# Fitting a minibinder to an archaeal exosome protein

The site on this exosome protein from Candidatus Woesearchaeota poses a problem of mixed chemistry. Its strands expose aromatic and aliphatic side chains among arginines, while nearby loops carry several acids. A binder has to cover nonpolar surface without stranding those charges away from water or a partner.

Target sequence: MRDVHSVTIRVFAKPEEDASKILEGLKALIPFDLEEEKVKIEVDRALGFNERVIQVFTVRLKKASHTNAFLKFLKEKLGRKQCELLYAQKESRFDEDEFAFFIRALKPAWIEKRNLVLTDSGNCYHIRLQLAAYPRKKEVAMERVKKLFKFDNSRS

Starting design, a helical minibinder of 65 residues: FLEEYIEKYGFNEEEKKKFEEEVKKFAKFLKKAFGISSKKMNKSLKRGDSFEFDLFEEYFKDFKK

Backbone model:
């Protein structure tokens, strides 16, 4: 039984940023060899206002082995405290129309120190979890979130 | 969202026309890159923690100075 159907990770590089460091950071979020597993990194370029070139990188994980490995890695890097924060914020992070759960990881902390830090800043890696809720109901989706991020509580 | 954005910043007619032209380019990019429609784009932009919202903010950086 799967908790998520897919994971989408997106990040953009501002014109003034080092896009190669951001791309390497994206690869570092994935705990397996993308080329060996035949998972591509999609690259798109947006020409913003005043012809500012913004690069957008996307990774899509759909295979169960890939999503399971990513979720295990994500939880390890977040640690218990940040996983509990995600669970506490589950209502605000859940999109009822898409049945998706959103996580934002601070870009500088990950790029510079491989420190996975939750953030409310748009300067982040966007992680979108497509929740596996059957039947498709909010309470089922919230059970998946609980399974993913809530620790067994014996003290707090 | 877009109409509220125009109202919030008090665009004159020239600024509104320019903004609408740039929004069409942004919408075309999102459709090409992510396969999302204008309706889905507008919904995502209302959600201030979405990738589309953060990208919109960077795409339109310094538009109204």
């Amino acid at each position: 039984m799967r908790d998520v159907h897919s994971v989408t990770i997106r990040v953009f590089a501002k014109p003034e940023e080092d896009a190669s460091k951001i791309l390497e950071g994206l690869k570092a979020l994935i705990p397996f060899d993308l080329e060996e597993e035949k998972v591509k990194i999609e690259v798109d370029r947006a020409l913003g206002f005043n012809e500012r070139v913004i690069q957008v990188f996307t990774v899509r994980l759909k295979k169960a082995s890939h999503t399971n490995a990513f979720l295990k890695f994500l939880k390890e890097k977040l640690g218990r405290k940040q996983c509990e924060l995600l669970y506490a914020q589950k209502e605000s992070r859940f999109d009822e129309d898409e049945f998706a759960f959103f996580i934002r990881a601070l870009k500088p902390a990950w790029i510079e120190k491989r420190n996975l830090v939750l953030t409310d800043s748009g300067n982040c890696y966007h992680i979108r979890l497509q929740l596996a809720a059957y039947p498709r109901k909010k309470e089922v989706a919230m059970e998946r979130v609980k399974k993913l991020f809530k620790f067994d509580n014996s003290r707090s | 969202f877009l109409e509220e954005y125009i109202e919030k910043y008090g665009f004159n007619e020239e600024e509104k026309k320019k903004f609408e032209e740039e929004v069409k380019k942004f919408a075309k990019f999102l459709k090409k890159a992510f396969g999302i429609s204008s309706k889905k784009m507008n919904k995502s932009l209302k959600r201030g923690d979405s990738f589309e919202f953060d990208l919109f903010e960077e795409y339109f950086k310094d538009f109204k100075k």

All structures and binding effects here are computed, not measured, and may be mistaken. Each round mutates the template, meaning the best binder so far.

## Round 1: Phe60Tyr/Asp62Thr

The calculation strongly disfavors Phe60Tyr/Asp62Thr. Both original helix 4 residues only graze target Phe49. Thr62 gains a hydrogen bond to that residue's backbone and contact with target Arg52, while Tyr60 finds no lasting partner. Binder Asp54 loses its hold on target His126, which may offset the gains.

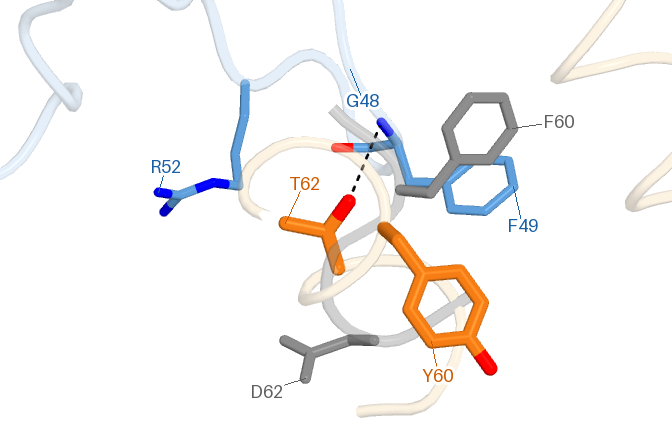
Phe60Tyr/Asp62Thr, with old side chains in gray, new ones in orange, and target Gly48, Phe49 and Arg52 in blue. Throughout, dashed lines are the polar contacts of just the one model drawn; the text goes by what most predictions agree on, which may be fewer bonds.

## Round 2: Phe51Met/Leu55Arg

Phe51Met/Leu55Arg is heavily disfavored. In the template, these helix 4 residues cover target Phe12 and Val56, with Phe51 also reaching target Arg10, Val11 and His126. The variant cannot be placed reliably, plausibly because it removes a ring and brings charge onto a nonpolar patch.

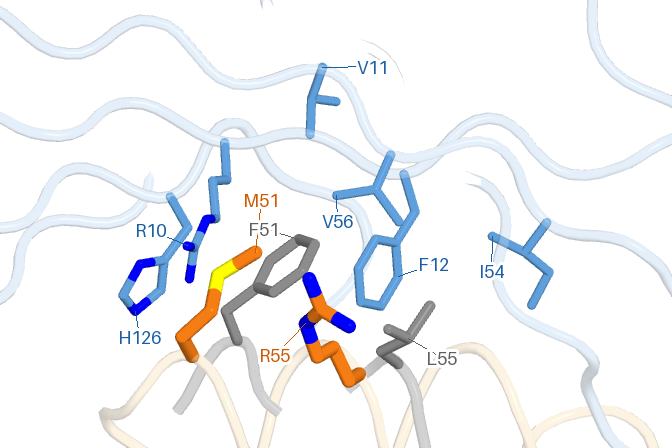
Phe51Met/Leu55Arg beside target Arg10, Phe12, Val56 and His126.

## Round 3: Ser44Leu/Phe63Ile

Ser44Leu/Phe63Ile is favored and becomes the template. In helix 3, Leu44 brushes target Asp95 where serine had no stable contact, and near the C-terminus Ile63 rests against target Phe49 as phenylalanine did. The benefit may be indirect: binder Glu52 gains a salt bridge to target Arg10, and binder Glu22 and Arg47 meet target Phe49 and Asp95, respectively.

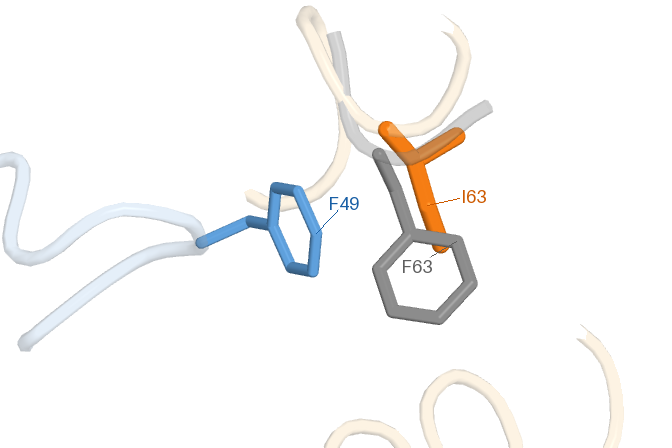
Phe63Ile next to target Phe49.

## Round 4: Ala33Asn/Phe51Gln

Ala33Asn/Phe51Gln is disfavored by a wide margin. Ala33, in helix 2, lies against target Asp44 in the template, but the variant has no dependable docked position. This again accompanies removal of binder Phe51, suggesting that a polar amide cannot replace its broad nonpolar face.

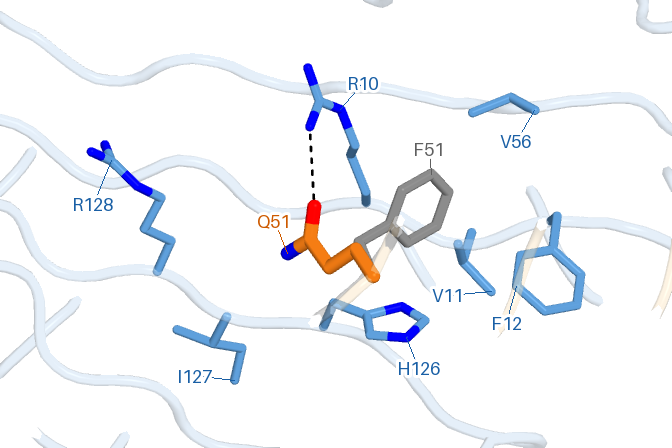
Phe51Gln among target Arg10, Phe12, Val56 and His126.

## Round 5: Lys18Met/Ile63Gln

The calculation weighs heavily against Lys18Met/Ile63Gln. In helix 2, Met18 gives up the lysine's contact with target Phe49, while Gln63 still touches that ring. Binder Arg47 also leaves target Asp95. Poorer cover of the ring may contribute, though these modest shifts hardly explain so large a drop.

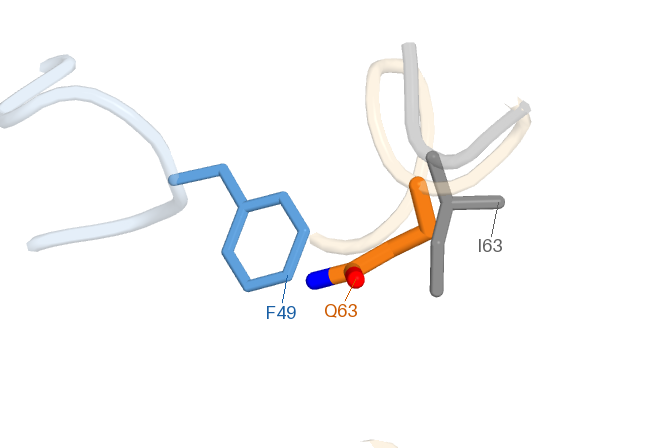
Ile63Gln alongside target Phe49.

## Round 6: Phe29Leu/Glu58Gln

Phe29Leu/Glu58Gln is strongly disfavored. From helix 2, Phe29 spans target Asp44, Arg45, Ala46 and Val56, whereas leucine reaches only Ala46. In helix 4, Gln58 trades a salt bridge with target Arg52 for a hydrogen bond and loses target Ile54. Either reduced coverage or lost charge pairing could be responsible.

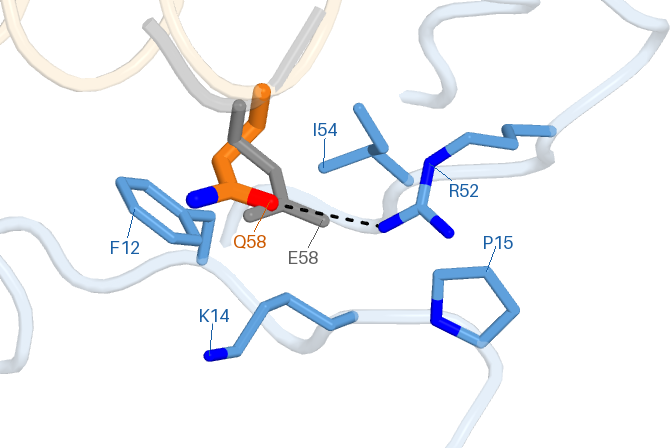
Glu58Gln with target Phe12, Lys14, Arg52 and Ile54.

## Round 7: Phe34Leu/Glu58Gly

Phe34Leu/Glu58Gly falls far behind the template in the calculation. No trustworthy binding arrangement emerges. The mutations remove the helix 2 ring that meets target Arg10 and the side chain that lies along target Phe12, Lys14 and Ile54. Glycine may also loosen helix 4.

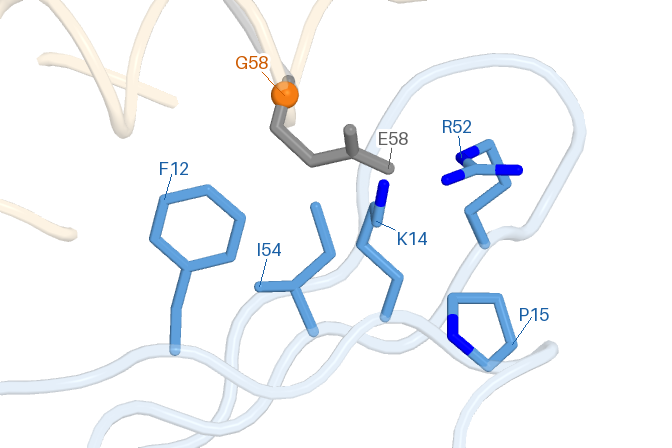
Glu58Gly near target Phe12, Lys14, Arg52 and Ile54.

## Round 8: Glu22Thr/Glu58Lys

The calculation sharply disfavors Glu22Thr/Glu58Lys. Binder Glu22, in helix 2, touches target Phe49 in the template, but the variant's placement is uncertain. Lys58 could relieve repulsion from target Glu16, yet it would face target Arg52 with a like charge, probably a poor exchange.

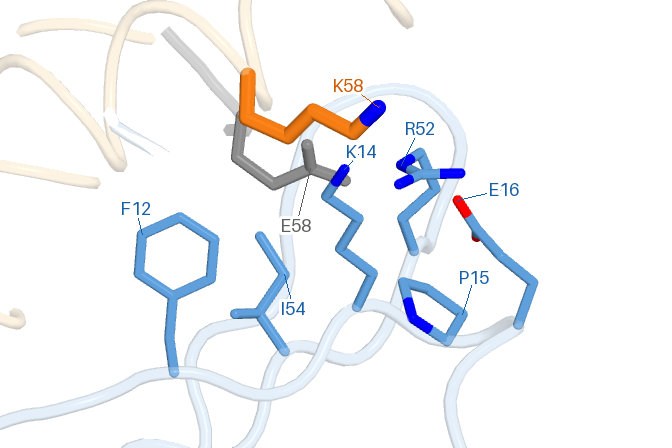
Glu58Lys laid onto the template's pose, near target Phe12, Lys14, Glu16 and Arg52.

## Round 9: Lys43Asn/Tyr59Val

The calculation favors Lys43Asn/Tyr59Val, and both mutations carry forward. In helix 3, Asn43 replaces a salt bridge to target Asp97 with a hydrogen bond. In helix 4, Val59 only skims the target stretch from Ala46 to Phe49, where tyrosine packed and made hydrogen bonds. Binder Phe60 now meets target Phe49 as binder Lys18 leaves it. The contacts do not readily explain the improvement.

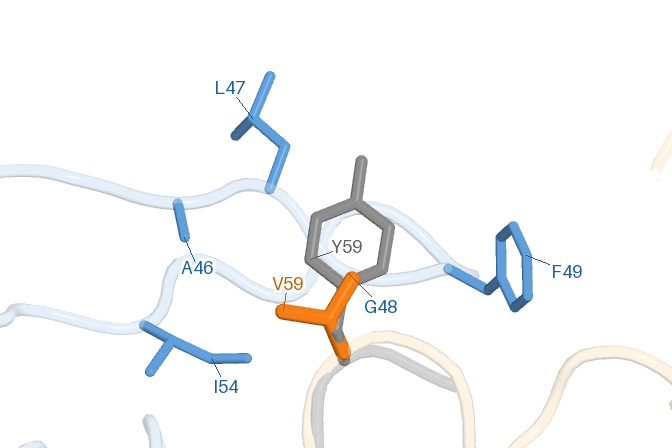
Tyr59Val beside target Ala46, Leu47, Gly48, Phe49 and Ile54.

## Round 10: Lys40Arg/Asp62Gly

Lys40Arg/Asp62Gly is roughly neutral, so the template stays. Lys40, in helix 3, hardly reaches target Glu98, while arginine forms salt bridges with target Asp95, Asp97 and Glu98. Binder position 62 remains peripheral. The new pairing may be cancelled by the cost of shedding water, repulsion from target Arg128 or glycine's flexibility.

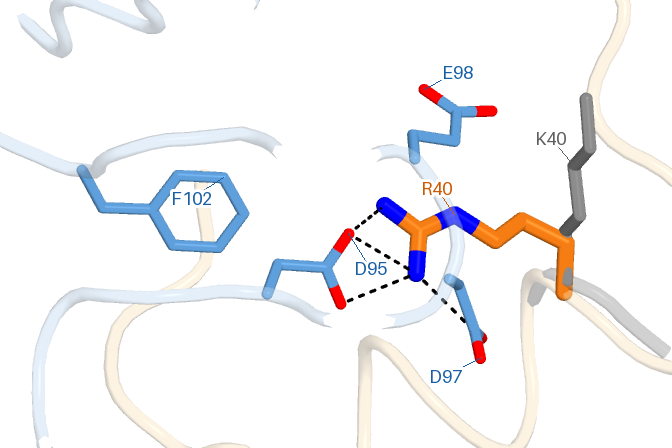
Lys40Arg with target Asp95, Asp97, Glu98 and Phe102.

## Round 11: Ala33Ser/Asp62Gln

Ala33Ser/Asp62Gln is disfavored by the calculation. Ser33 keeps alanine's contact with target Asp44 and adds a hydrogen bond, while Gln62 stays at the fringe. Binder Lys61 now approaches target Lys14, a repulsion that might contribute to the loss.

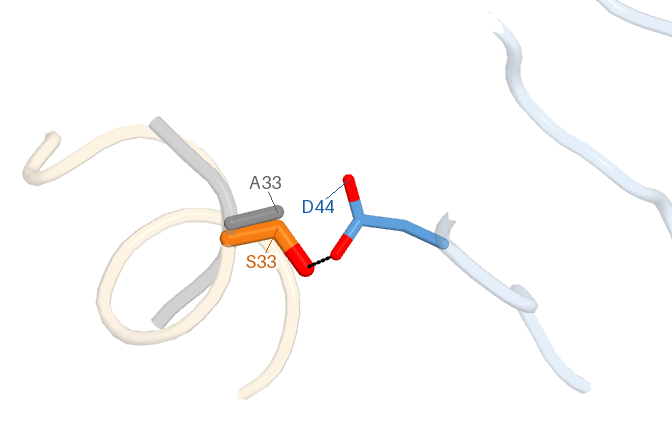
Ala33Ser next to target Asp44.

## Round 12: Ala33Ser/Glu52Arg

Ala33Ser/Glu52Arg is heavily disfavored. The variant settles into no reliable position. Since Ser33 allows a defined interface in round 11, suspicion falls on Arg52 in the binder's helix 4, which replaces the acidic partner of target Arg10 with another positive charge.

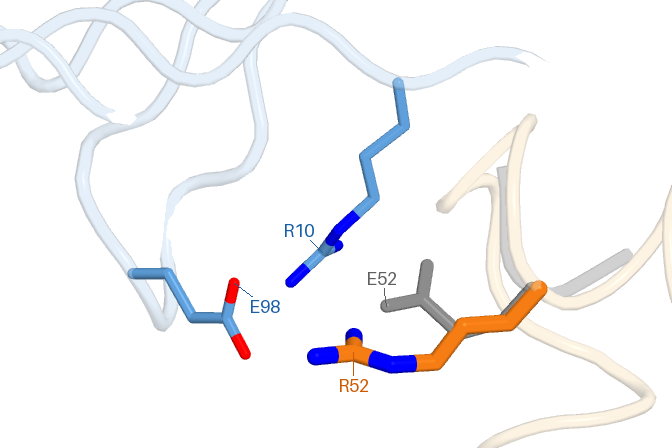
Glu52Arg with target Arg10 and Glu98.

## Round 13: Glu22Leu/Lys40His

The calculation disfavors Glu22Leu/Lys40His. Leu22 preserves contact with target Phe49, and His40 turns a glancing contact with target Glu98 into a hydrogen bond. However, binder Phe60 leaves target Phe49, and binder Asp49 loses its backbone hydrogen bond to target His126. These losses may outweigh the gains, even with binder Asp54 now engaging that histidine.

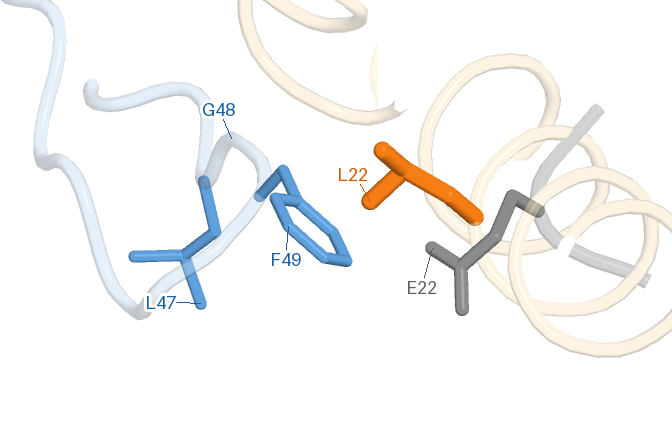
Glu22Leu near target Leu47, Gly48 and Phe49.

## Round 14: Leu55Val/Glu58Asp

Leu55Val/Glu58Asp is disfavored by a large margin. Although both mutations preserve chemical class, the binding geometry becomes uncertain. Shorter side chains may fail to reach target Phe12, Val56 and Arg52, and both replacements generally suit a helix less well.

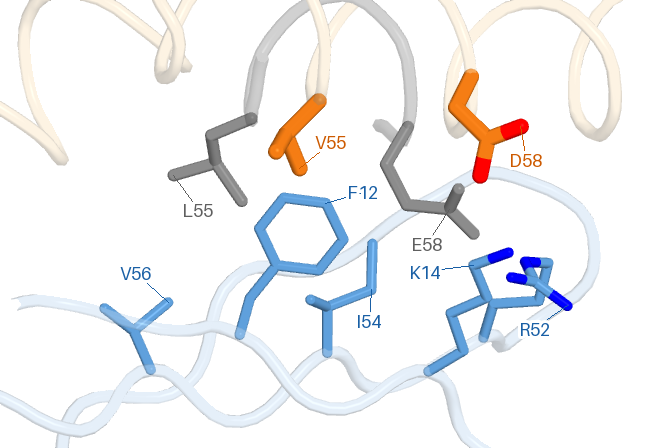
Leu55Val/Glu58Asp laid onto the template's pose, with target Phe12, Lys14, Arg52, Ile54 and Val56.

## Round 15: Phe29Met/Glu52Thr

The calculation strongly disfavors Phe29Met/Glu52Thr. Met29 keeps target Ala46 but loses target Asp44 and Arg45, as leucine did, and Thr52 gives up the salt bridge to target Arg10. Backbone hydrogen bonds from binder Asp49 and Phe51 to target His126 also disappear, suggesting that the disturbance reaches the center of the interface.

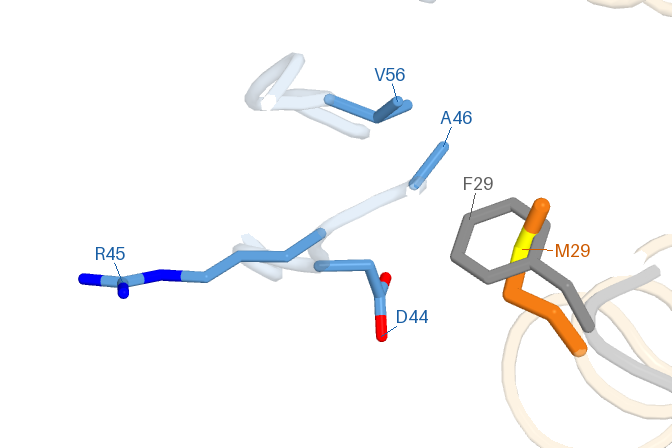
Phe29Met beside target Asp44, Arg45, Ala46 and Val56.

## Round 16: Phe34Leu/Arg47Gly

Phe34Leu/Arg47Gly comes out sharply disfavored. Leu34 exchanges packing against target Arg10 for a backbone hydrogen bond and meets target Asp44. In the binder's loop, Gly47 loses arginine's hydrogen bonds to the backbone of target Ser92 and Phe94, and its contact with target Asp95 and Phe102. This probably removes an anchor, and the backbone bonds to target His126 vanish too.

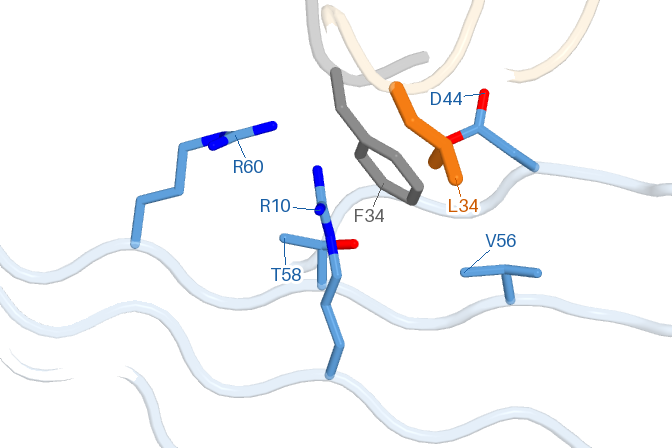
Phe34Leu among target Arg10, Asp44, Val56, Thr58 and Arg60.

## Round 17: Glu58Ile/Val59Leu

Glu58Ile/Val59Leu is strongly disfavored by the calculation. Ile58 retains contact with target Phe12, Lys14 and Ile54, and Leu59 sits more fully than valine against target Ala46, Gly48 and Ile54. The extra packing apparently cannot repay the lost salt bridge to target Arg52 and the lost backbone bond between binder Asp49 and target His126.

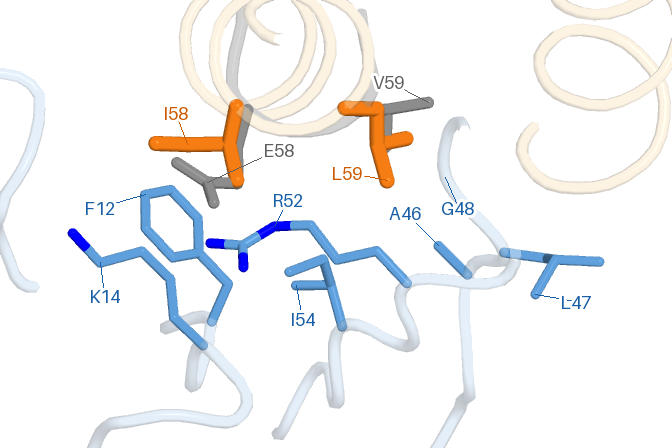
Glu58Ile/Val59Leu with target Phe12, Lys14, Ala46, Gly48, Arg52 and Ile54.

## The resulting design: Lys43Asn/Ser44Leu/Tyr59Val/Phe63Ile

The best design combines rounds 3 and 9. It is strongly favored over the start, and its interface is predicted with confidence.

Final sequence: FLEEYIEKYGFNEEEKKKFEEEVKKFAKFLKKAFGISSKKMNNLLKRGDSFEFDLFEEVFKDIKK

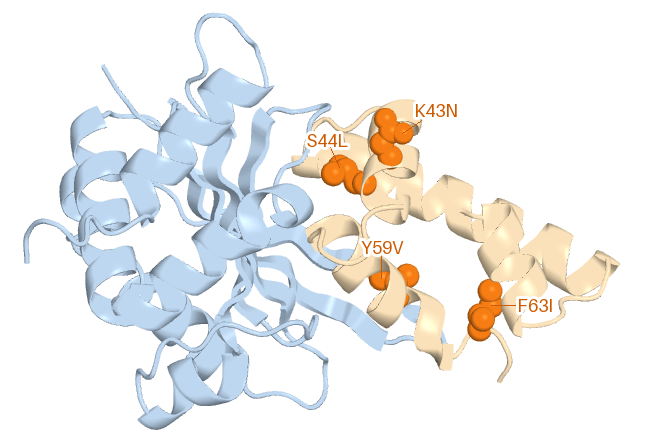
The final complex, with the target in pale blue, the binder in pale orange and the side chains of Lys43Asn/Ser44Leu/Tyr59Val/Phe63Ile as orange spheres.

## What this target wants

Because mutations come in pairs, individual preferences are inferences. The predictions favor a nonpolar center, with aromatic Phe51 and aliphatic Leu55 of the binder covering target Phe12 and Val56. They also favor keeping rings at binder positions 29 and 34, against the target's Asp44 to Ala46 strand and Arg10, respectively.

Around this center, they favor specific polar partners: binder Glu52 for target Arg10, binder Arg47 for the backbone of target Ser92 and Phe94, and binder Glu58 for target Arg52. Position 58 appears to need both length and negative charge, since every pair that replaces it fares far worse. The best model also has binder Asp54 paired with target Arg104, and backbone bonds from binder Asp49 and Phe51 to target His126.

The predicted gains come at the margins, from binder Leu44 with Ile63 and Asn43 with Val59. The predictions argue against shrinking the central side chains, making them polar, or removing or reversing the paired charges. Extra polar contacts at binder positions 33, 40 and 62 bring no predicted benefit in the combinations tried.